The target was a universal stress family protein from Peptostreptococcus.

Target sequence: MTTKKILVPIDGTERSMHSLNFIKENYSPDKVELHIINVKELVFIDGISMSDEIKTSEKNGRELLDKARDVVSEFKTDASFTFGYAGDEIVRHAEELGIDIIVMTKSTKKGLTRIIGSCTAYVLKHAKCTLVIIPE

Starting minibinder: QSREERRRELIERLAELLRDDLRELREAGIPLEIRLGFDSPTGRLIVTLRADLAGLSPEQAARFDALQPRVQEKAARIQ

The two are predicted to dock like this:
């Protein structure tokens, strides 16, 4: 029995959860295992304690991953949280875990225009496995 | 010690080492963004400082420029 490994990056936006819905609609639980990751890019802005931001980021990441696992509870899942650059960590995790497919939403987070899409572009350029990009 | 625990410890140590530097920039009115990441092959902590340079006075820009090497030195020191 060959089980496909799917890496599912999520970032706390409702849109990133659409990847999980796509998986539920398109894959059978007995044929895949899901590796759900949350990568926190740490950005500190004046007036915010770095120590508090680290703790809050970890707590929020764990809660997000718990929620994501509940959404796809019929699947075999693994979840991990890490700090780092999102695109880089996604590619690294895909290589380390032997991921067959990365399923992610296109980055459309509002903010500085230059940031929108940079994670998706990086993963597209560097990933060595199948990449599925969910629009929106 | 796991990789994530080691990364958390490095971030916390850097935050402590930079506390006074960041206070100086805050008191100088420099809106600063600090981005932290890790180089995947080496595991090294990478620090990027950003500011809206167009909004800085010459004195503020000079202080920002002086901070850059100090931050990089401190990041290297803890690794």
């Amino acid at each position: 029995m060959t089980t496909k490994k799917i890496l599912v990056p999520i970032d706390g936006t409702e849109r990133s959860m659409h990847s999980l819905n796509f998986i539920k609609e398109n894959y059978s639980p007995d044929k895949v295992e899901l590796h759900i990751i949350n990568v926190k890019e740490l950005v500190f802005i004046d007036g915010i304690s770095m120590s508090d931001e680290i703790k809050t980021s970890e707590k929020n990441g764990r809660e997000l991953l718990d929620k994501a696992r509940d959404v796809v509870s019929e699947f075999k899942t693994d979840a991990s949280f890490t700090f780092g650059y999102a695109g880089d960590e996604i590619v690294r995790h895909a290589e380390e875990l032997g991921i067959d497919i990365i399923v992610m939403t296109k980055s459309t987070k509002k903010g500085l225009t230059r940031i929108i899409g940079s994670c998706t572009a990086y993963v597209l350029k560097h990933a060595k496995c199948t990449l599925v990009i969910i629009p929106e | 010690q796991s990789r994530e625990e080691r990364r958390r410890e490095l971030i916390e140590r850097l935050a402590e080492l930079l506390r006074d530097d960041l206070r100086e920039l805050r008191e100088a009115g420099i809106p600063l963004e600090i981005r932290l990441g890790f180089d995947s092959p080496t595991g090294r902590l990478i620090v990027t400082l950003r500011a809206d340079l167009a909004g800085l006075s010459p004195e503020q820009a000079a202080r920002f420029d002086a901070l850059q090497p100090r931050v990089q030195e401190k990041a290297a020191r803890i690794q």

All structures, and whether each change raised or lowered binding, were predicted by computation and were not checked experimentally.

Round 1 combined the binder mutations R7K and L32T, giving a better predicted binder that became the running best. On the first helix, K7 kept arginine's hydrogen bond to target T82 and salt bridge to E89, and added a hydrogen bond to the F83 backbone. In a loop, T32 formed a backbone hydrogen bond with target D46, which leucine had only grazed. Either gain could have contributed.

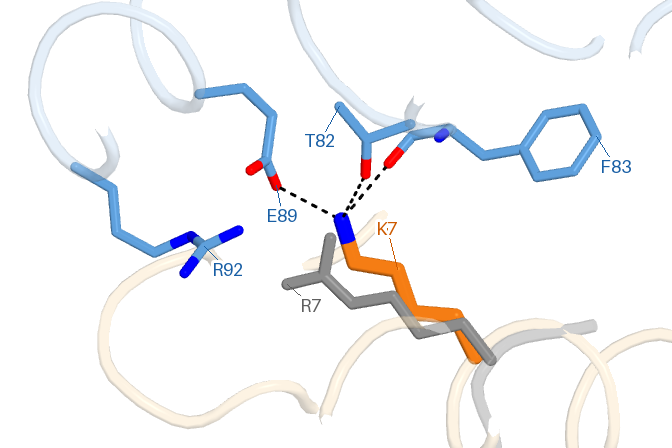
R7K is shown with the old side chain in gray, the new one in orange, and target T82, F83, E89 and R92 in blue. These views use one predicted model apiece and draw its polar contacts as dashes; only those that persist from model to model count as bonds in the text.

In round 2, L36M left computed binding about level and was not kept. This strand position retained its backbone bond to target L42 but stopped packing against it. Binder R26 gained a salt bridge to target D46, while T32 lost its bond there.

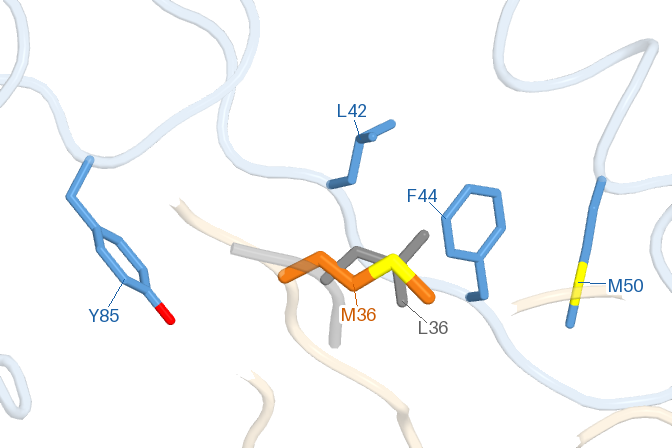
L36M is shown with target L42, F44, M50 and Y85.

Round 3 tried L25M, which made no appreciable predicted difference and was dropped. Neither side chain at this helix position made lasting contact with the target.

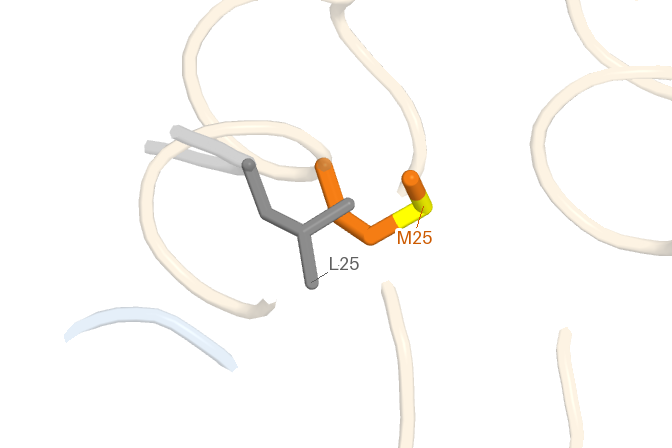
L25M is shown, with no target residue near enough to draw.

With K7A in round 4, computed binding went down, so lysine stayed. Alanine lost the bonds to target T82, F83 and E89, and binder E4 lost its polar links to target T82 and R92. This patch appeared to need a long, positive side chain.

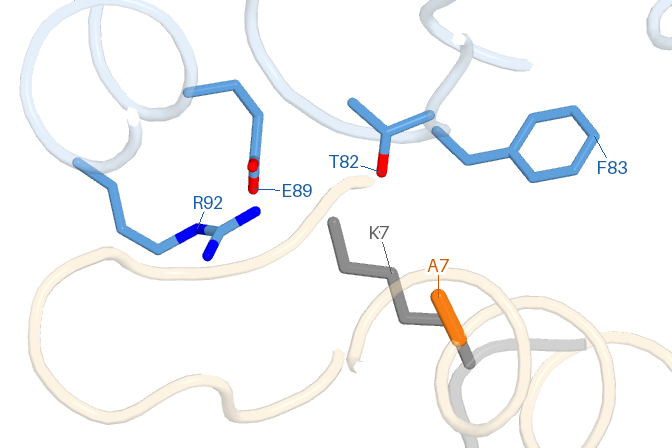
K7A is shown with target T82, F83, E89 and R92.

Round 5 paired I11A with F38R and produced a poorer predicted binder, which was discarded. Binder I11 had rested against target L42, I54 and F83, and strand residue F38 against F83. The variant could not be placed reliably, leaving the cause uncertain, although a charge may have suited this nonpolar surface badly.

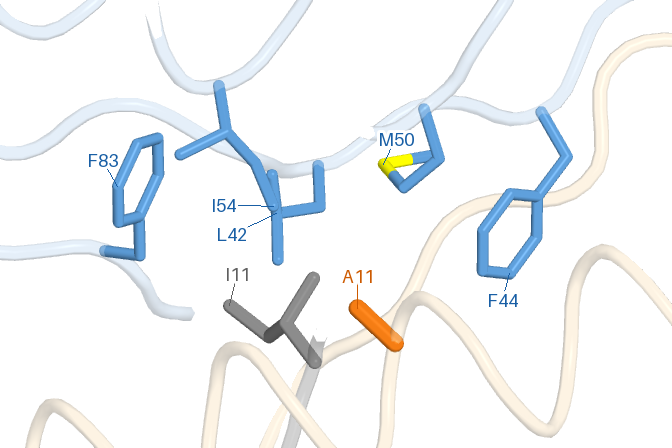
I11A is shown with target L42, F44, M50, I54 and F83.

I11V and R26K, in round 6, left computed binding essentially unchanged and were not adopted. Valine still met target L42 and I54 but no longer F83, suggesting that this contact was dispensable. Neither residue at position 26 engaged the target consistently.

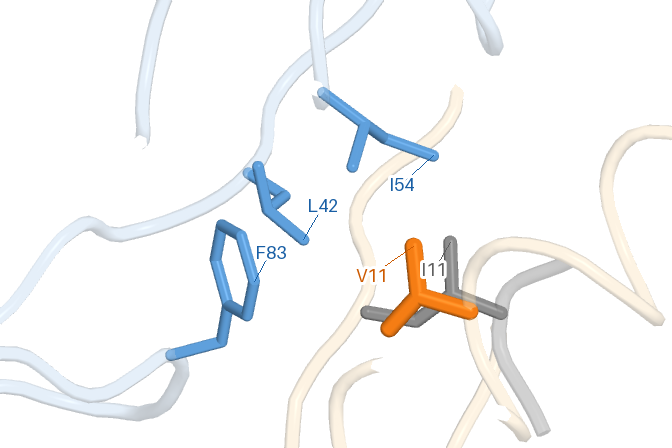
I11V is shown with target L42, I54 and F83.

Round 7 introduced I34H and S40R; computed binding went down and both were rejected. Binder I34 had lain against target F44 and paired with its backbone, while loop residue S40 had hydrogen-bonded to target D88 and R92. Polar histidine beside F44, or arginine beside R92, may have been unfavorable, but the modelled complex was too uncertain to tell.

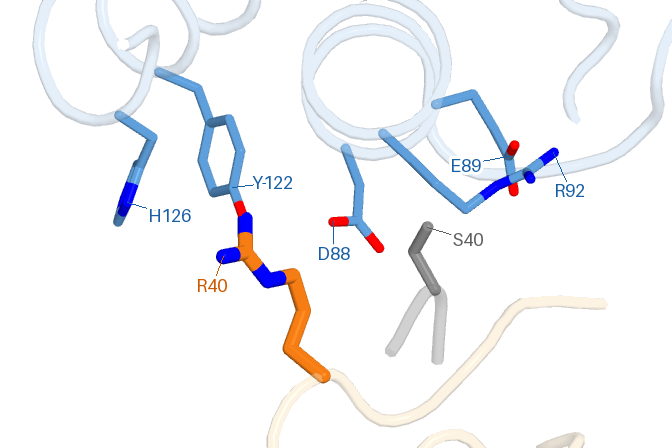
S40R is overlaid on the earlier design's pose, with target D88, E89, R92, Y122 and H126.

In round 8, R8E with I34F made a poorer predicted binder and was set aside. Binder R8 had formed a salt bridge with target E58, which glutamate might repel, and phenylalanine might have crowded target F44. Without a dependable pose, both explanations remained tentative.

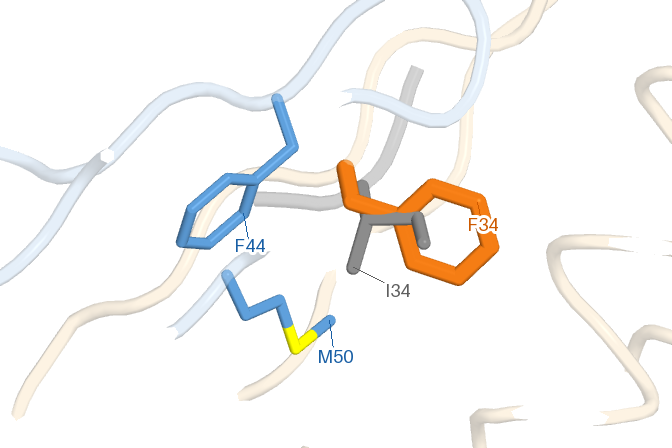
I34F is shown with target F44 and M50.

The loop mutation I30A, in round 9, had little effect on computed binding and was not retained. Isoleucine had only brushed target D46, so little was removed. New packing elsewhere on target F44, I45 and D46 came with loss of binder T32's backbone bond.

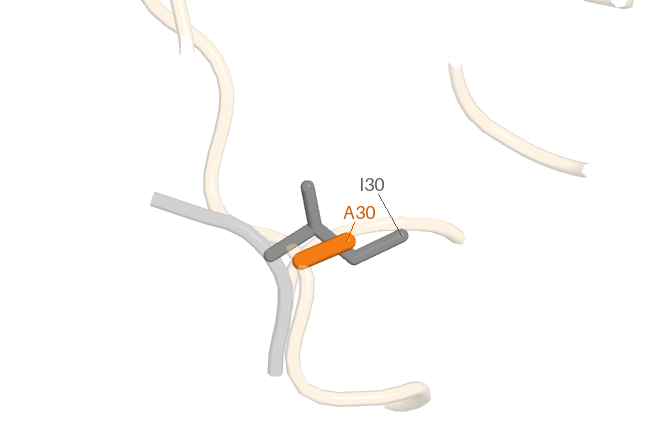
I30A is shown with the old binder overlaid on the new pose and no target residue within drawing range.

Round 10 tested T32I, a comparable predicted binder that did not replace the running best. The backbone bond to target D46 disappeared, while binder R35 gained contact with target Y85. This suggested that threonine was not essential, and that K7 may have mattered more in round 1.

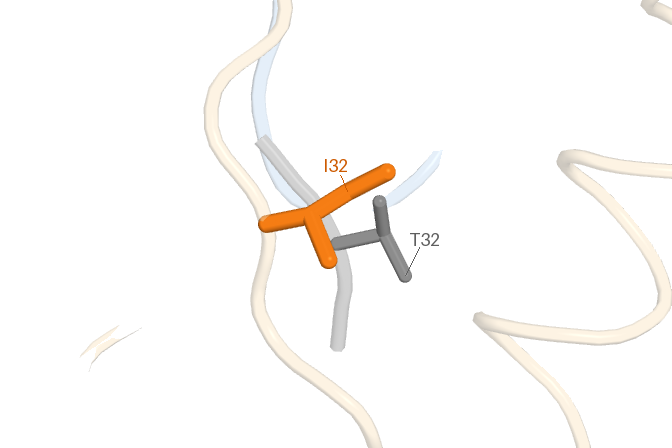
T32I is shown, with no target residue close enough to include.

After R26D in round 11, computed binding stayed about the same, and arginine was retained. Aspartate put a negative charge near target D46 without an evident penalty. Arginine had made no stable contact in the running best, so the position seemed peripheral.

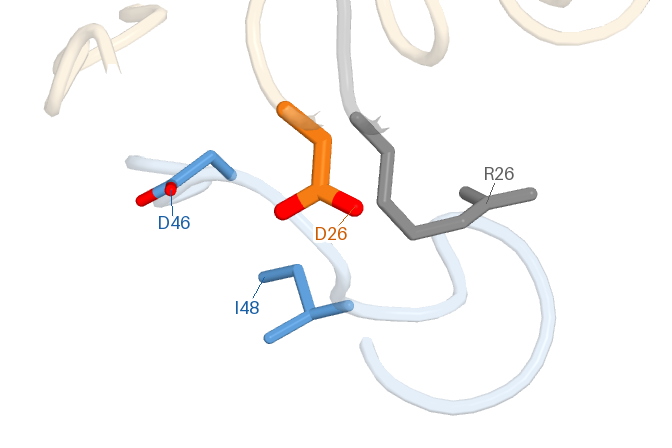
R26D is shown with target D46 and I48.

In round 12, E12L sent computed binding up and joined the running best. Glutamate had scarcely reached target I54, whereas leucine packed against M50, S51 and I54 on a target helix, probably burying nonpolar surface there. Binder A15 also met target F44, and an R26 salt bridge to target D46 replaced the T32 backbone bond.

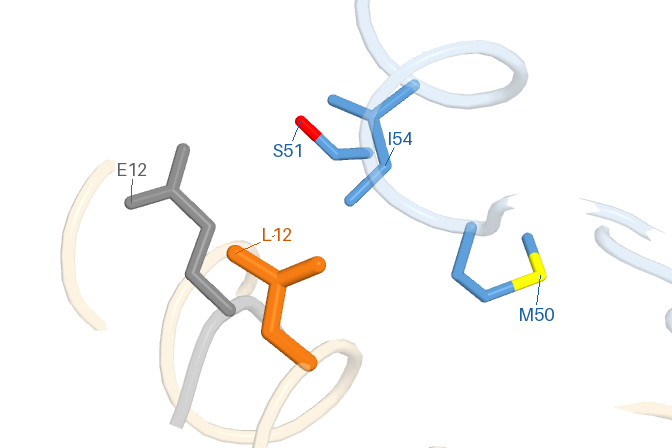
E12L is shown with target M50, S51 and I54.

Round 13 changed the binder strand with R35I and F38L, yielding a poorer predicted binder that was dropped. Position 35 shifted from target V43 to E41, and L38 lost phenylalanine's contact with target F83. Either loss could have been responsible, though this was the second decline to involve replacing F38.

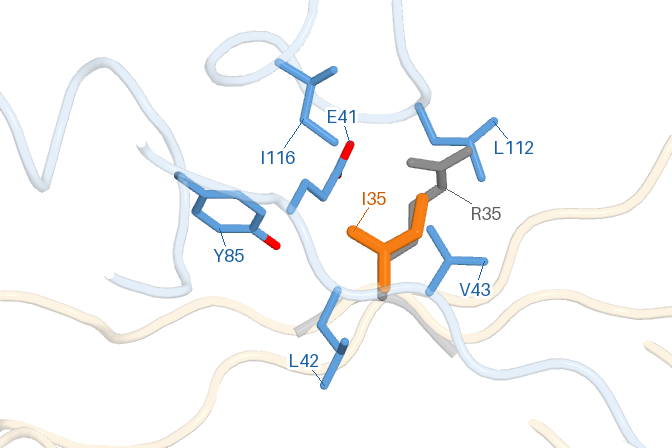
R35I is shown with target E41, L42, V43 and Y85.

With I11P and S40T in round 14, computed binding went up, and both were carried forward. Proline, although usually disruptive in a helix, kept contact with target L42 and I54 while giving up F83. T40 packed against target R92, which serine by then only skimmed. Binder K7 now lay against target F83 and L12 reached target K55, but the benefit could not be assigned to one mutation.

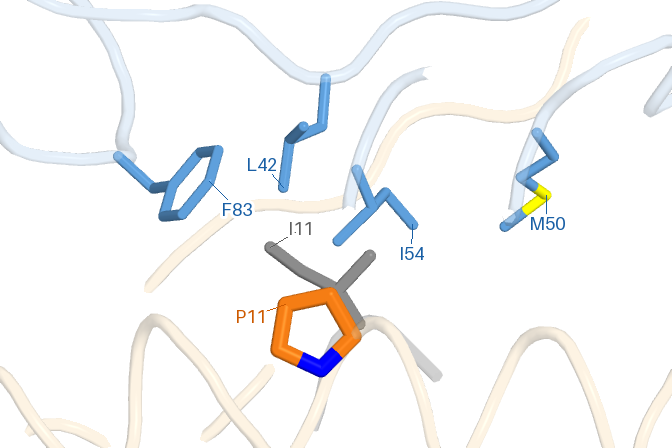
I11P is shown with target L42, M50, I54 and F83.

Round 15 combined L12T and E33Y into a far poorer predicted binder, which was rejected. Binder L12 had covered target S51, I54 and K55, and E33 had lain across target V43 and I45. No trustworthy pose emerged. A cost from losing leucine would fit round 12, but the bulky tyrosine could also have interfered.

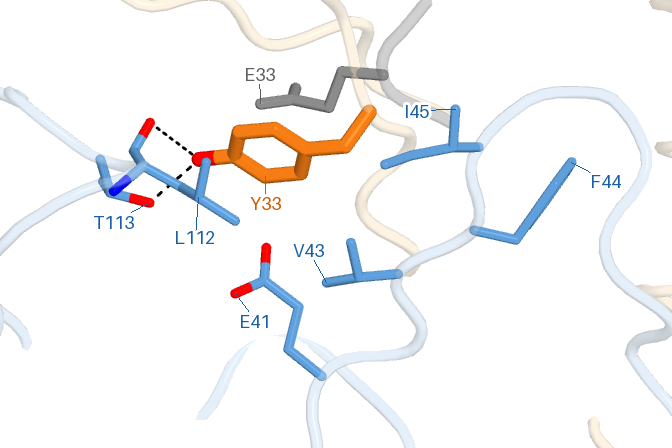
E33Y is shown with target E41, V43, F44, I45, L112 and T113.

K7R and P11L, in round 16, left computed binding about even and were not kept. Arginine preserved the bonds to target F83 and E89 but lost the one to T82, which binder R3 picked up. Leucine restored packing from position 11 onto target F83, without a net gain for the pair.

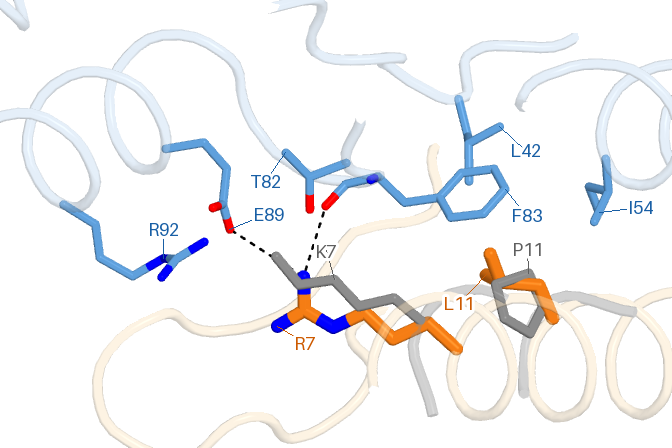
K7R and P11L are shown with target L42, I54, T82, F83, E89 and R92.

Round 17 paired E16D with L36M, and this better predicted binder became the running best. Helix position 16 remained at the fringe of target S51, and methionine, like leucine, bonded to the target L42 backbone and packed against L42 and M50. These unchanged contacts did not explain the gain, and L36M alone had been neutral in an earlier background.

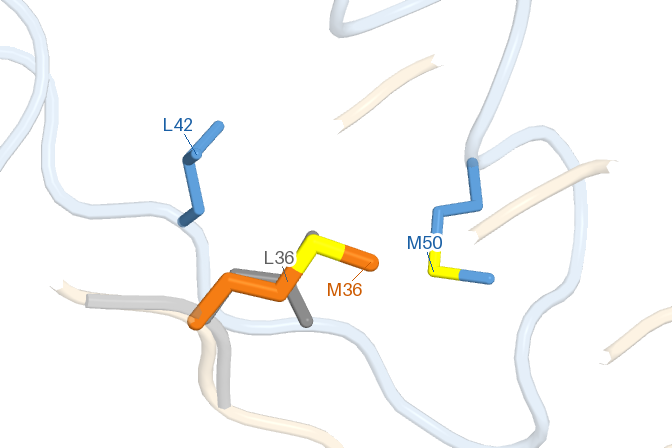
L36M is shown with target L42 and M50.

In round 18, P11A raised computed binding and was adopted. Alanine touched target I54 but no longer L42, while binder E4 gained contacts with target T82 and F83, and binder R8 with F83. A more regular helix may have seated these neighbors better. The result also cast suspicion on F38R in round 5, although the background differed.

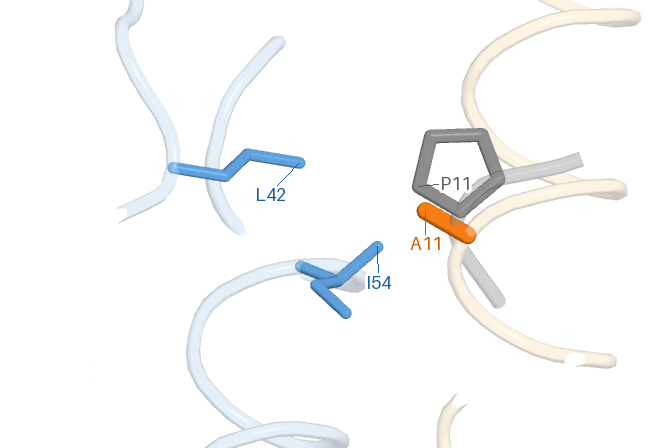
P11A is shown with target L42 and I54.

The round 18 design was the best overall, a far better predicted binder than the start, with a confidently modelled interface. It carried R7K, I11A, E12L, E16D, L32T, L36M and S40T.

Final sequence: QSREERKRELALRLADLLRDDLRELREAGIPTEIRMGFDTPTGRLIVTLRADLAGLSPEQAARFDALQPRVQEKAARIQ

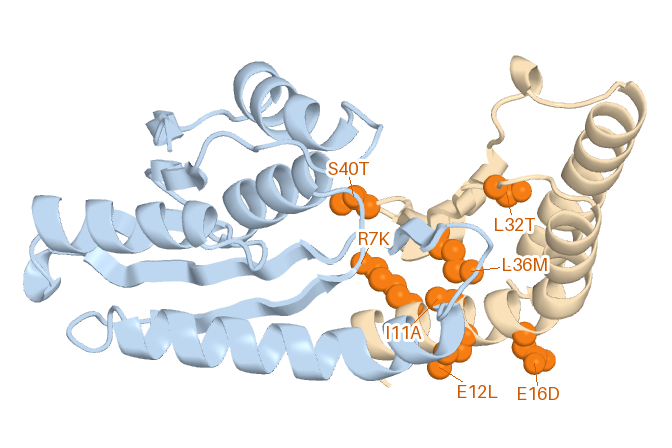
The final complex is shown with the target in pale blue, the binder in pale orange, and side chains that differ from the start as orange spheres.

The predictions favored a binder that held this target with both a helix and a strand. On the helix, the clearest preferences were a long, positive side chain at position 7, facing target T82, F83 and E89, and a nonpolar one such as leucine at 12, against target I54 and its neighbors. Position 11 did not need bulk, and alanine outperformed proline there. On the strand, the favored design paired the backbones of nonpolar I34 and M36 with target F44 and L42, laid E33 and R35 over target V43, and set aromatic F38 against target F83. A small polar residue at loop position 40 faced target R92, while binder positions 25, 26, 30 and 32 tolerated the substitutions tried.

The predictions argued most directly against shortening K7 to alanine. Paired mutations gave less certain warnings against replacing F38 or R35, reversing the charge at 8, or placing threonine at 12, ring-bearing side chains at 33 or 34, or arginine at 40.